# Design review: a nanobody against an Fe-S-cluster containing protein

The target was an Fe-S-cluster containing protein from Pseudomonadota: MQSVPTESAHTLPAGTFGAWLKSTRASLQGEGGSDVPCGDCVGCCVSSYFIPLRPKDTAALHEIPAKFLSATQPRGNWVMGYRDDGTCPMLRDRKCSIYAHRPQTCRDYDCRVFAAAGMEAGGPDKSVINERVRAWRFTYADEADHAAHRAVQAAATFIREKREHFPGGRAPTAPTGVAVLAVKVYELFLDEAAERRDAEALAADVVKMARAFDAASTDLR

The starting nanobody, numbered sequentially along its chain, was: EVQLLESGGGLVQPGGSLRLSCAASGRTDDDFAMGWFRQAPGKGREFVATIIWSDGKTYYGDSVKGRFTISRDNSKNTAYLQMNSLRAEDTAVYYCAAINLLNLGGLGPDAYDYWGQGTQVTVSS

The two are predicted to dock like this:
């Protein structure tokens, strides 16, 4: 039995969809910084995330207690684990104690991508993030913004439902991977006729567009 | 490439114990961690436990701390979940899952990419 039914009147402005989409796509290609306007939110810090650390995250690697760092491949890469209660070891008094020096992964994380894709961030262990995702509300400057949002959602749905049609039967399975791919390739889904295309052909185009998107990237992580 | 083979599920009385196994095959040097999730009817997948291949560090979900223990056998690429003091609410399909760090990057830490087929655990008197 669920303990208490929740009715949320709580919403958060996500920004104008078109502007957010343009900014997010630019950030994914390494153009400019990506500081998500979290305000007082520490949702990702309390959601039992493993946080990848790259060799260039030198300040974060220095500050994080060694017991929370696990080496990984390629050599020089690490992952920060979490405390027994699921919280980030650098969280103190509901704030990131290394905010100015936080890992690049934390700088890039934008849970609005799940709201854009019409998805949850994960299962029950991500309930705090999922509540935040459900609270985001985009605004729309015009019909093109609405069409773009529908296209991102359609892309995410296609990626989730038609995995078997992707080359080698491979499509991202993790929610972040699905939502990010949808943002990269949403243009294929602006045409409503896309829903009637052969799934194998469309999946091949998704892969092709994603590769072209990544090849334009200036940020090789 | 990574294939996960679960075993050990079954029917058990409240207060009893079960041990689940998950054997990993394929490119195991690419795996960062292996873990267990569970899914009760009508609910999403709930995190149960994870163990890090490189150093054996363990992580547990709140609902199982103190009752469940995850461990590994390095020589067999196998993770084990020892479930003690079982309760009716532990009834679920238990899934083994793995994080493949070769593709870990981009936006965020949720990276469980490979899943087993699941094994049923039923706790009933």
């Amino acid at each position: 039995m669920q303990s208490v039914p929740t009715e949320s009147a709580h919403t958060l402005p996500a920004g104008t969809f078109g502007a957010w989409l343009k900014s997010t796509r630019a950030s994914l290609q390494g153009e400019g910084g990506s500081d998500v306007p979290c305000g007082d939110c520490v949702g990702c810090c309390v959601s039992s995330y493993f946080i990848p650390l790259r060799p260039k995250d030198t300040a974060a690697l220095h500050e994080i207690p060694a017991k929370f760092l696990s080496a990984t491949q390629p050599r020089g890469n690490w992952v920060m684990g979490y405390r027994d209660d699921g919280t980030c070891p650098m969280l103190r008094d509901r704030k990131c104690s290394i905010y100015a020096h936080r890992p690049q992964t934390c700088r890039d994380y934008d849970c609005r991508v799940f709201a854009a894709a019409g998805m949850e961030a994960g299962g029950p262990d991500k309930s705090v993030i999922n509540e935040r995702v459900r609270a985001w509300r985009f605004t729309y400057a015009d019909e093109a913004d609405h069409a773009a949002h529908r296209a991102v959602q359609a892309a995410a749905t296609f990626i989730r439902e038609k995995r078997e049609h992707f080359p080698g039967g491979r499509a991202p399975t993790a929610p972040t991977g699905v939502a990010v791919l949808a943002v990269k390739v949403y243009e294929l889904f602006l045409d409503e006729a896309a829903e009637r295309r052969d799934a194998e052909a469309l999946a091949a185009d998704v892969v092709k567009m994603a590769r072209a998107f990544d090849a334009a990237s200036t940020d090789l992580r | 490439e990574v294939q996960l083979l679960e075993s050990g599920g079954g029917l058990v009385q409240p207060g009893g114990s079960l041990r689940l196994s998950c054997a990993a095959s394929g490119r195991t040097d690419d795996d960062f961690a292996m873990g267990w999730f569970r899914q009760a009817p009508g609910k999403g997948r709930e995190f149960v436990a994870t163990i890090i291949w490189s150093d054996g560090k363990t992580y547990y979900g709140d609902s199982v701390k103190g009752r469940f223990t995850i461990s590994r056998d390095n020589s067999k690429n196998t993770a084990y979940l020892q479930m003690n003091s079982l309760r009716a609410e532990d009834t679920a399909v238990y899934y083994c899952a793995a994080i493949n760090l070769l593709n870990l990057g981009g936006l965020g830490p949720d990276a469980y990419d490979y899943w087993g087929q699941g094994t049923q655990v039923t706790v009933s008197s």

All structures and binding outcomes here were predicted by computation, and none was measured.

## CDR3 beside target Y49 and Q73

The first candidate carried P109I, replacing a CDR3 proline that rested against target Y49, I51 and Y109. This mutation greatly improved predicted binding, and the variant became the parent sequence, the design on which further mutations were made. The isoleucine kept target Y49 and Y109 and exchanged I51 for T105, while binder L107 also reached target Y109. A branched hydrophobic side chain may have filled this aromatic patch better, or removing the proline may have let the loop settle.

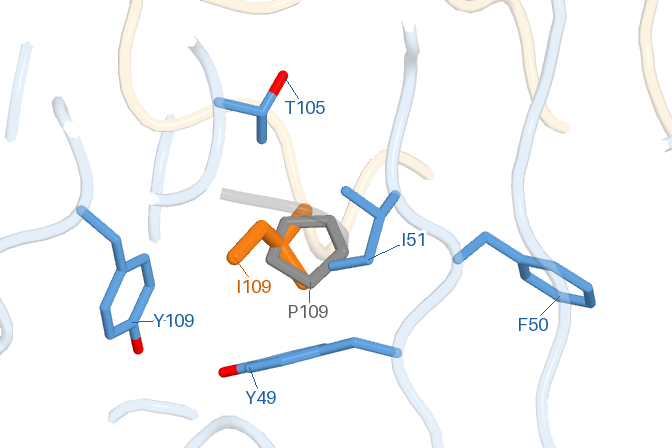
P109I beside target Y49, I51, T105 and Y109, with the old side chain in gray, the new one in orange and target residues in blue. In every panel, a dashed line is a polar contact in that particular model; some don't hold up in repeat predictions, and the text doesn't count them.

L102Y changed a CDR3 leucine that only grazed target Q73 and P74. The variant was expected to bind less tightly than the parent sequence and was set aside. The tyrosine found no stable partner, the nanobody shifted, and binder K57 lost its hydrogen bond to the backbone of target L69. The ring may have been hard to accommodate at this edge without moving the rest of the binder.

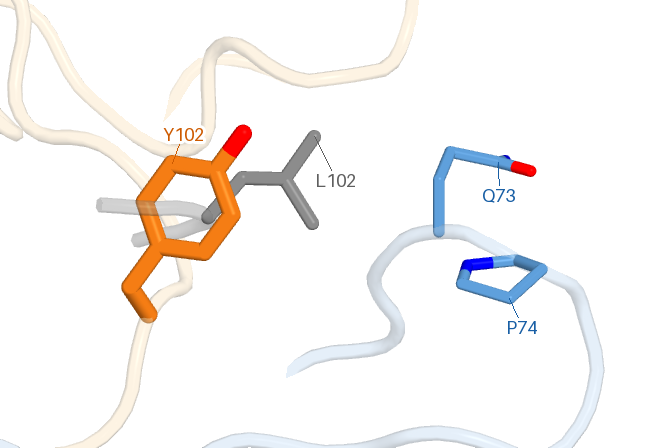
L102Y with target Q73 and P74.

## CDR2 and CDR1 around target F50 and L69

Y59H altered a CDR2 tyrosine that lay against target F50, G81 and Y82. My read of the prediction was a large loss in affinity, and Y59 stayed. The variant could not be placed reliably on the target, so its contacts were unknown. Histidine is smaller and more polar than tyrosine, and probably covered this aromatic surface less well.

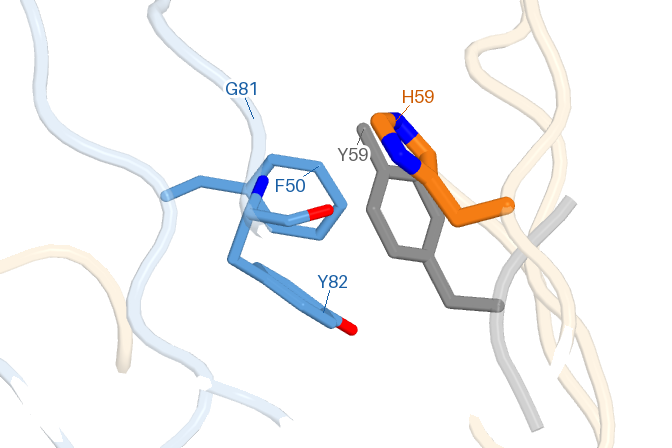
Y59H with target F50, G81 and Y82.

K57L replaced the CDR2 lysine that donated a hydrogen bond to the backbone of target L69. The variant's computed affinity appeared far lower than that of the parent sequence, which was retained. No dependable binding arrangement emerged. Leucine preserves much of lysine's hydrocarbon character but has no amino group, suggesting that the polar tip mattered here.

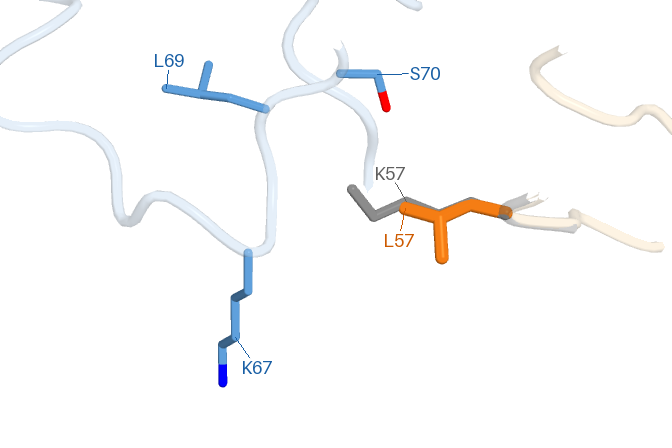
K57L, laid onto the earlier design's pose, with target K67, L69 and S70.

In CDR1, F32I changed a phenylalanine that contacted target F50, T72 and V79. This mutation worsened modelled binding and was dropped. Isoleucine held on to target T72 alone, and a new salt bridge between binder E1 and target R170 did not make up the difference. The broad phenyl ring probably spanned the gap to target F50 and V79 in a way the shorter side chain could not.

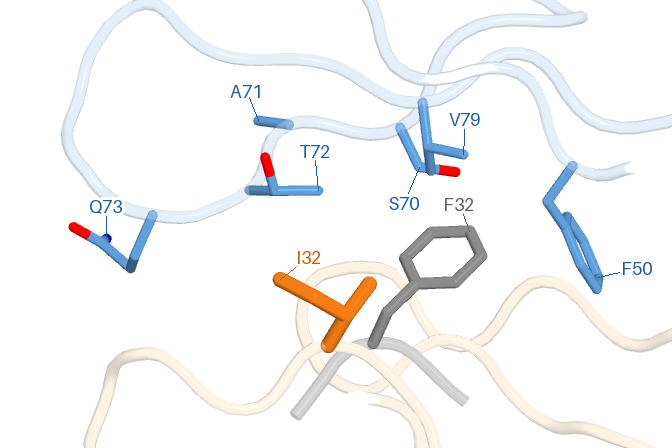
F32I with target F50, T72 and V79.

Y59M put methionine in place of the CDR2 tyrosine that covered target F50, G81 and Y82. This candidate was predicted to bind far less tightly than the parent sequence and was not kept. Its position on the target remained uncertain. Since neither a flexible hydrophobic chain nor histidine's smaller ring could stand in, the site likely depended on the size and flat face of tyrosine.

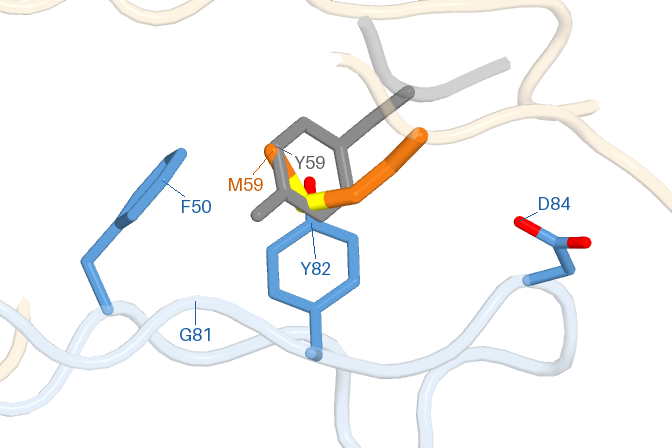
Y59M with target F50, G81, Y82 and D84.

## CDR3 near target V180 and Q73

L107W enlarged a CDR3 leucine that sat among target D108, Y109, T176 and V180. I read the computed result as a large loss in affinity, so the leucine remained. Tryptophan lost target T176 but reached target L28, D110 and V113 and hydrogen-bonded to the backbone of target D108. Meanwhile the nanobody moved, and binder F32 came away from target F50. The bulky ring apparently won its local contacts by displacing the binder, so a longer list of neighbours did not mean a better fit.

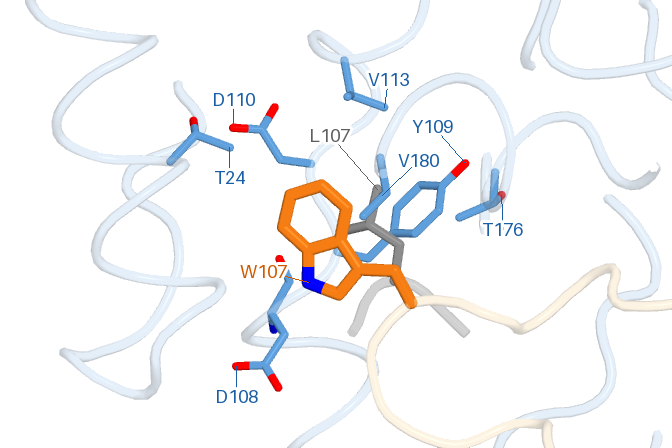
L107W with target D108, Y109, D110, V113, T176 and V180.

G105D added an acidic side chain to a CDR3 glycine that brushed target V180. Predicted affinity seemed lower than for the parent sequence, and the mutation was discarded. Aspartate made no lasting contact. Binder D31 gained target Q73 and binder D110 gained target Y49, but binder F32 left target F50 and V79, and binder S54 lost its hydrogen bond to the backbone of target A71. Glycine may have allowed a loop shape that kept the other CDRs seated.

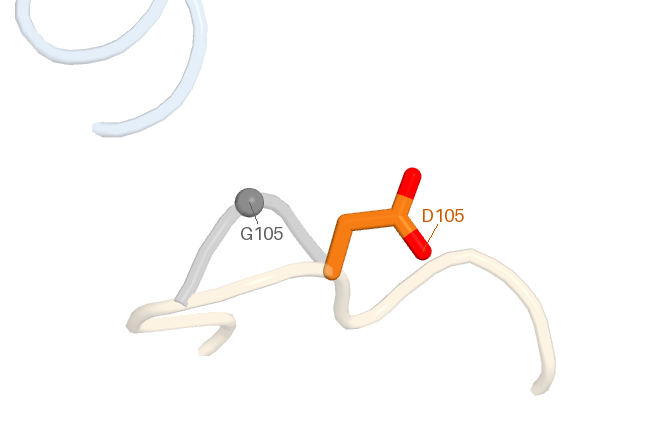
G105D, with no target residue close enough to be drawn.

L102N placed a small amide where the CDR3 leucine lightly touched target Q73 and P74. The mutation weakened predicted binding, and the parent sequence stood. This happened even though asparagine formed a hydrogen bond to the backbone of target Q73. The contacts did not explain the result, although the similar outcome with tyrosine suggested that leucine might help shape the loop itself.

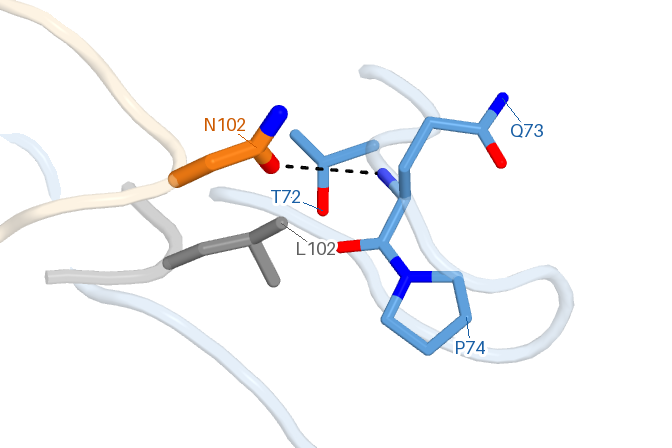
L102N with target T72, Q73 and P74.

## The target strands at L69 and V79

K57S exchanged the CDR2 lysine, hydrogen-bonded to the backbone of target L69, for serine. The variant was expected to bind much less tightly than the parent sequence, so lysine was retained. The modelling gave no trustworthy placement. Serine can donate a hydrogen bond but is short. Taken with the leucine result, this suggested that the position needed both reach and a polar, perhaps positively charged, end.

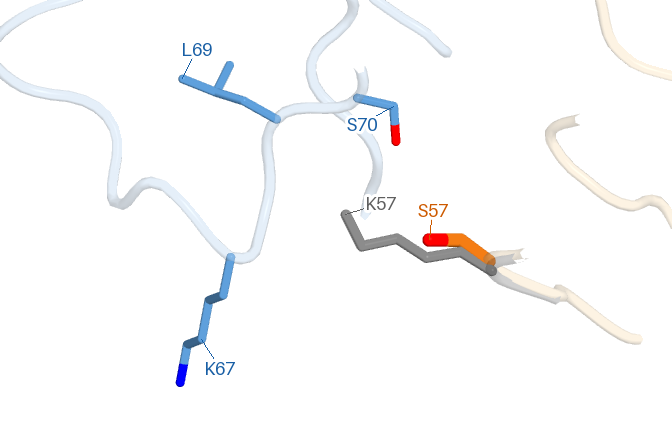
K57S, laid onto the earlier design's pose, with target K67, L69 and S70.

L101P substituted proline for a CDR3 leucine that leaned on target V79. My reading was a large drop in predicted affinity, and the candidate went no further. No convincing complex was obtained. Proline both shortens the side chain's reach and constrains the backbone, so lost packing and a distorted loop were each plausible causes.

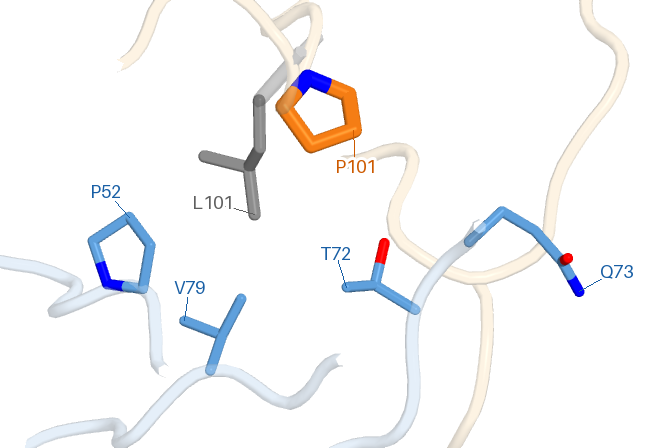
L101P, laid onto the earlier design's pose, with target P52, T72, Q73 and V79.

## CDR3 along target P172 to L181

D110G removed the side chain of a CDR3 aspartate that hydrogen-bonded to target T176. The modelled affinity appeared far below that of the parent sequence, and the aspartate stayed. The variant had no well-defined position on the target. Target T176 lay near the start of a helix, where exposed backbone amides often welcome a carboxylate, so glycine probably gave up a polar anchor.

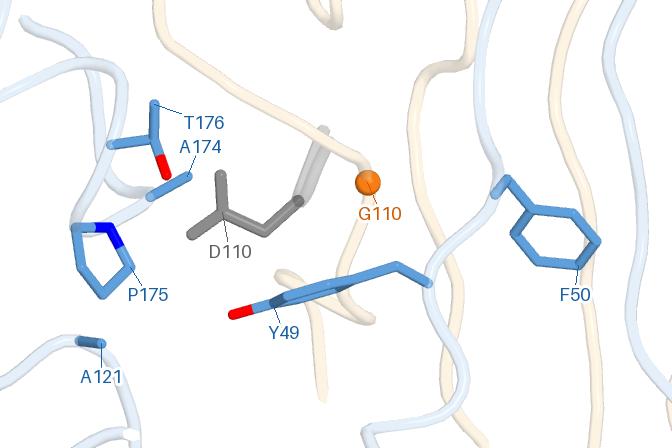
D110G with target Y49, A174, P175 and T176.

A111G trimmed the neighbouring CDR3 alanine, which made only glancing contact with target A174. This mutation improved predicted binding and joined P109I in the parent sequence. Glycine likewise only skimmed target A174, but contacts appeared elsewhere: binder L104 with target L181, binder I109 with target T176, and binder D110 with target Y49. The added backbone freedom, or the loss of the methyl group, may have let the surrounding loop lie closer to the target.

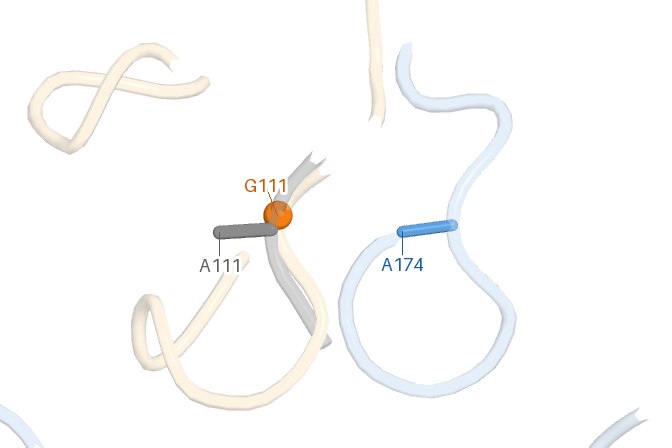
A111G with target A174.

L104W changed a CDR3 leucine that now touched target P172 and L181. The variant was predicted to bind about as well as the parent sequence and was not adopted. Tryptophan kept those partners and added target A171, and binder E1 formed a salt bridge with target R170. However, binder L101 lost target T72, binder I109 lost target T176, and the backbone of binder D113 lost its hydrogen bond to target T173. The site seemed to have room for the ring, with gains and losses roughly cancelling.

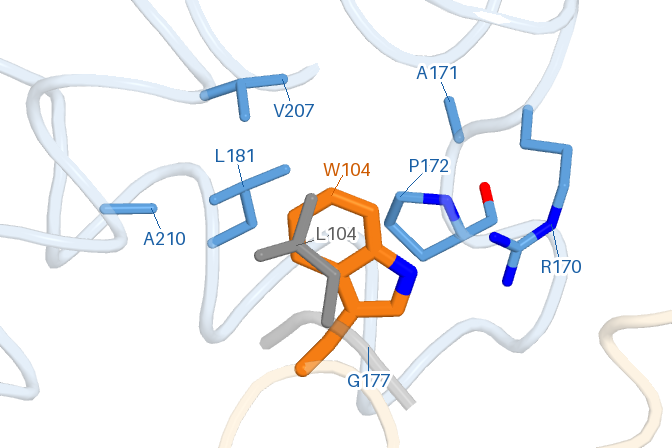
L104W with target R170, A171, P172 and L181.

D110G was then made in the parent sequence containing A111G. Here the binder's aspartate nestled against target Y49, A174 and T176, and hydrogen-bonded to the backbone and side chain of T176. I read the prediction as a large loss in affinity, and the mutation was rejected. Glycine scarcely reached target T176, and the nanobody shifted. Binder F32 lost target F50, S70 and V79, which new contacts from binder D31 to target T72 and Q73 and from binder K65 to target D84 did not offset. In both backgrounds, the aspartate likely helped fix the orientation of the whole binder.

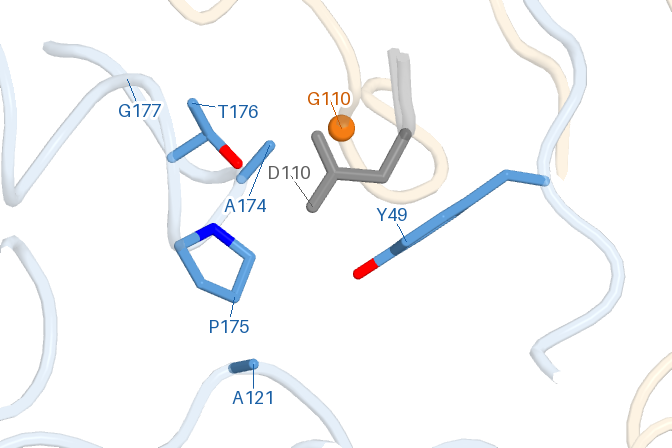
D110G with target Y49, A174, T176 and G177.

D113L replaced a CDR3 aspartate that rested on target P172. Its side chain hydrogen-bonded to the backbone of target T173 and A174, and its own backbone bonded to T173. The mutation worsened computed binding, leaving the parent sequence unchanged. Leucine made no consistent contact and the binder moved, separating its F32 from target S70, its I99 from target F50 and its L101 from target T72. Leucine is similar in shape to aspartate but its side chain cannot accept hydrogen bonds, which probably released this end of CDR3.

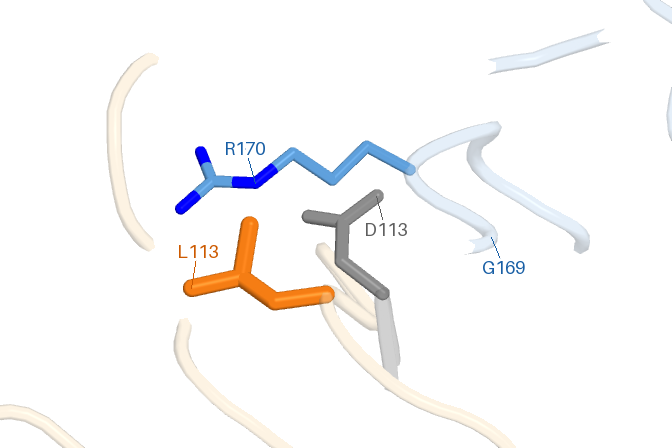
D113L, with the old binder laid onto the new pose, near target G169 and R170.

## The whole interface

The best design was P109I+A111G. It was predicted to bind far better than the starting nanobody, although confidence in its modelled interface was only moderate.

Its sequence was: EVQLLESGGGLVQPGGSLRLSCAASGRTDDDFAMGWFRQAPGKGREFVATIIWSDGKTYYGDSVKGRFTISRDNSKNTAYLQMNSLRAEDTAVYYCAAINLLNLGGLGIDGYDYWGQGTQVTVSS

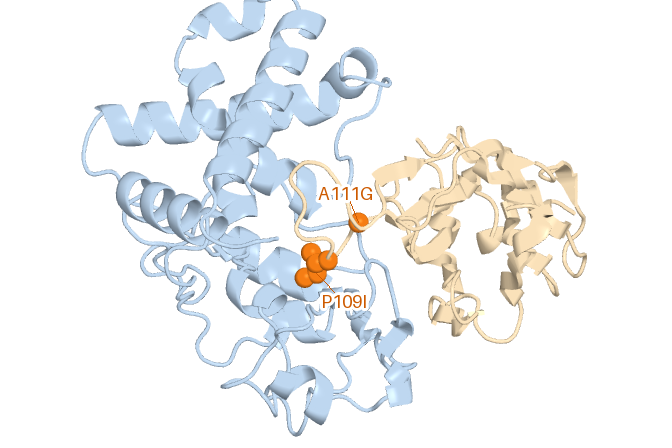
The final complex, with the target in pale blue, the binder in pale orange and the side chains that differ from the start as orange spheres.

The predictions favored a binder that covered the surface around target F50 with broad aromatic rings, at binder F32 and Y59. Binder T50, I52 and I99 also lined that patch but were not varied. In CDR3, they favored aliphatic side chains: isoleucine at 109 against target Y49 and Y109, and leucine at 101, 102 and 107. Binder position 104 accepted either leucine or tryptophan. Glycine was preferred at binder 105 and 111, probably for the loop shape it permitted.

The favored polar residues were those able to engage the target's backbone: binder D110 at target T176, and binder D113 at target T173 and A174. Lysine was also preferred at binder 57, though in the final model it lay against target K67 without the earlier bond to L69, so its exact role was less certain.

The predictions argued against removing these polar side chains, shrinking the aromatic ones, putting proline at binder 101 or crowding binder 107 with tryptophan. New local contacts were a poor guide by themselves, and several candidates with weaker predicted binding had gained them while losing packing on target F50.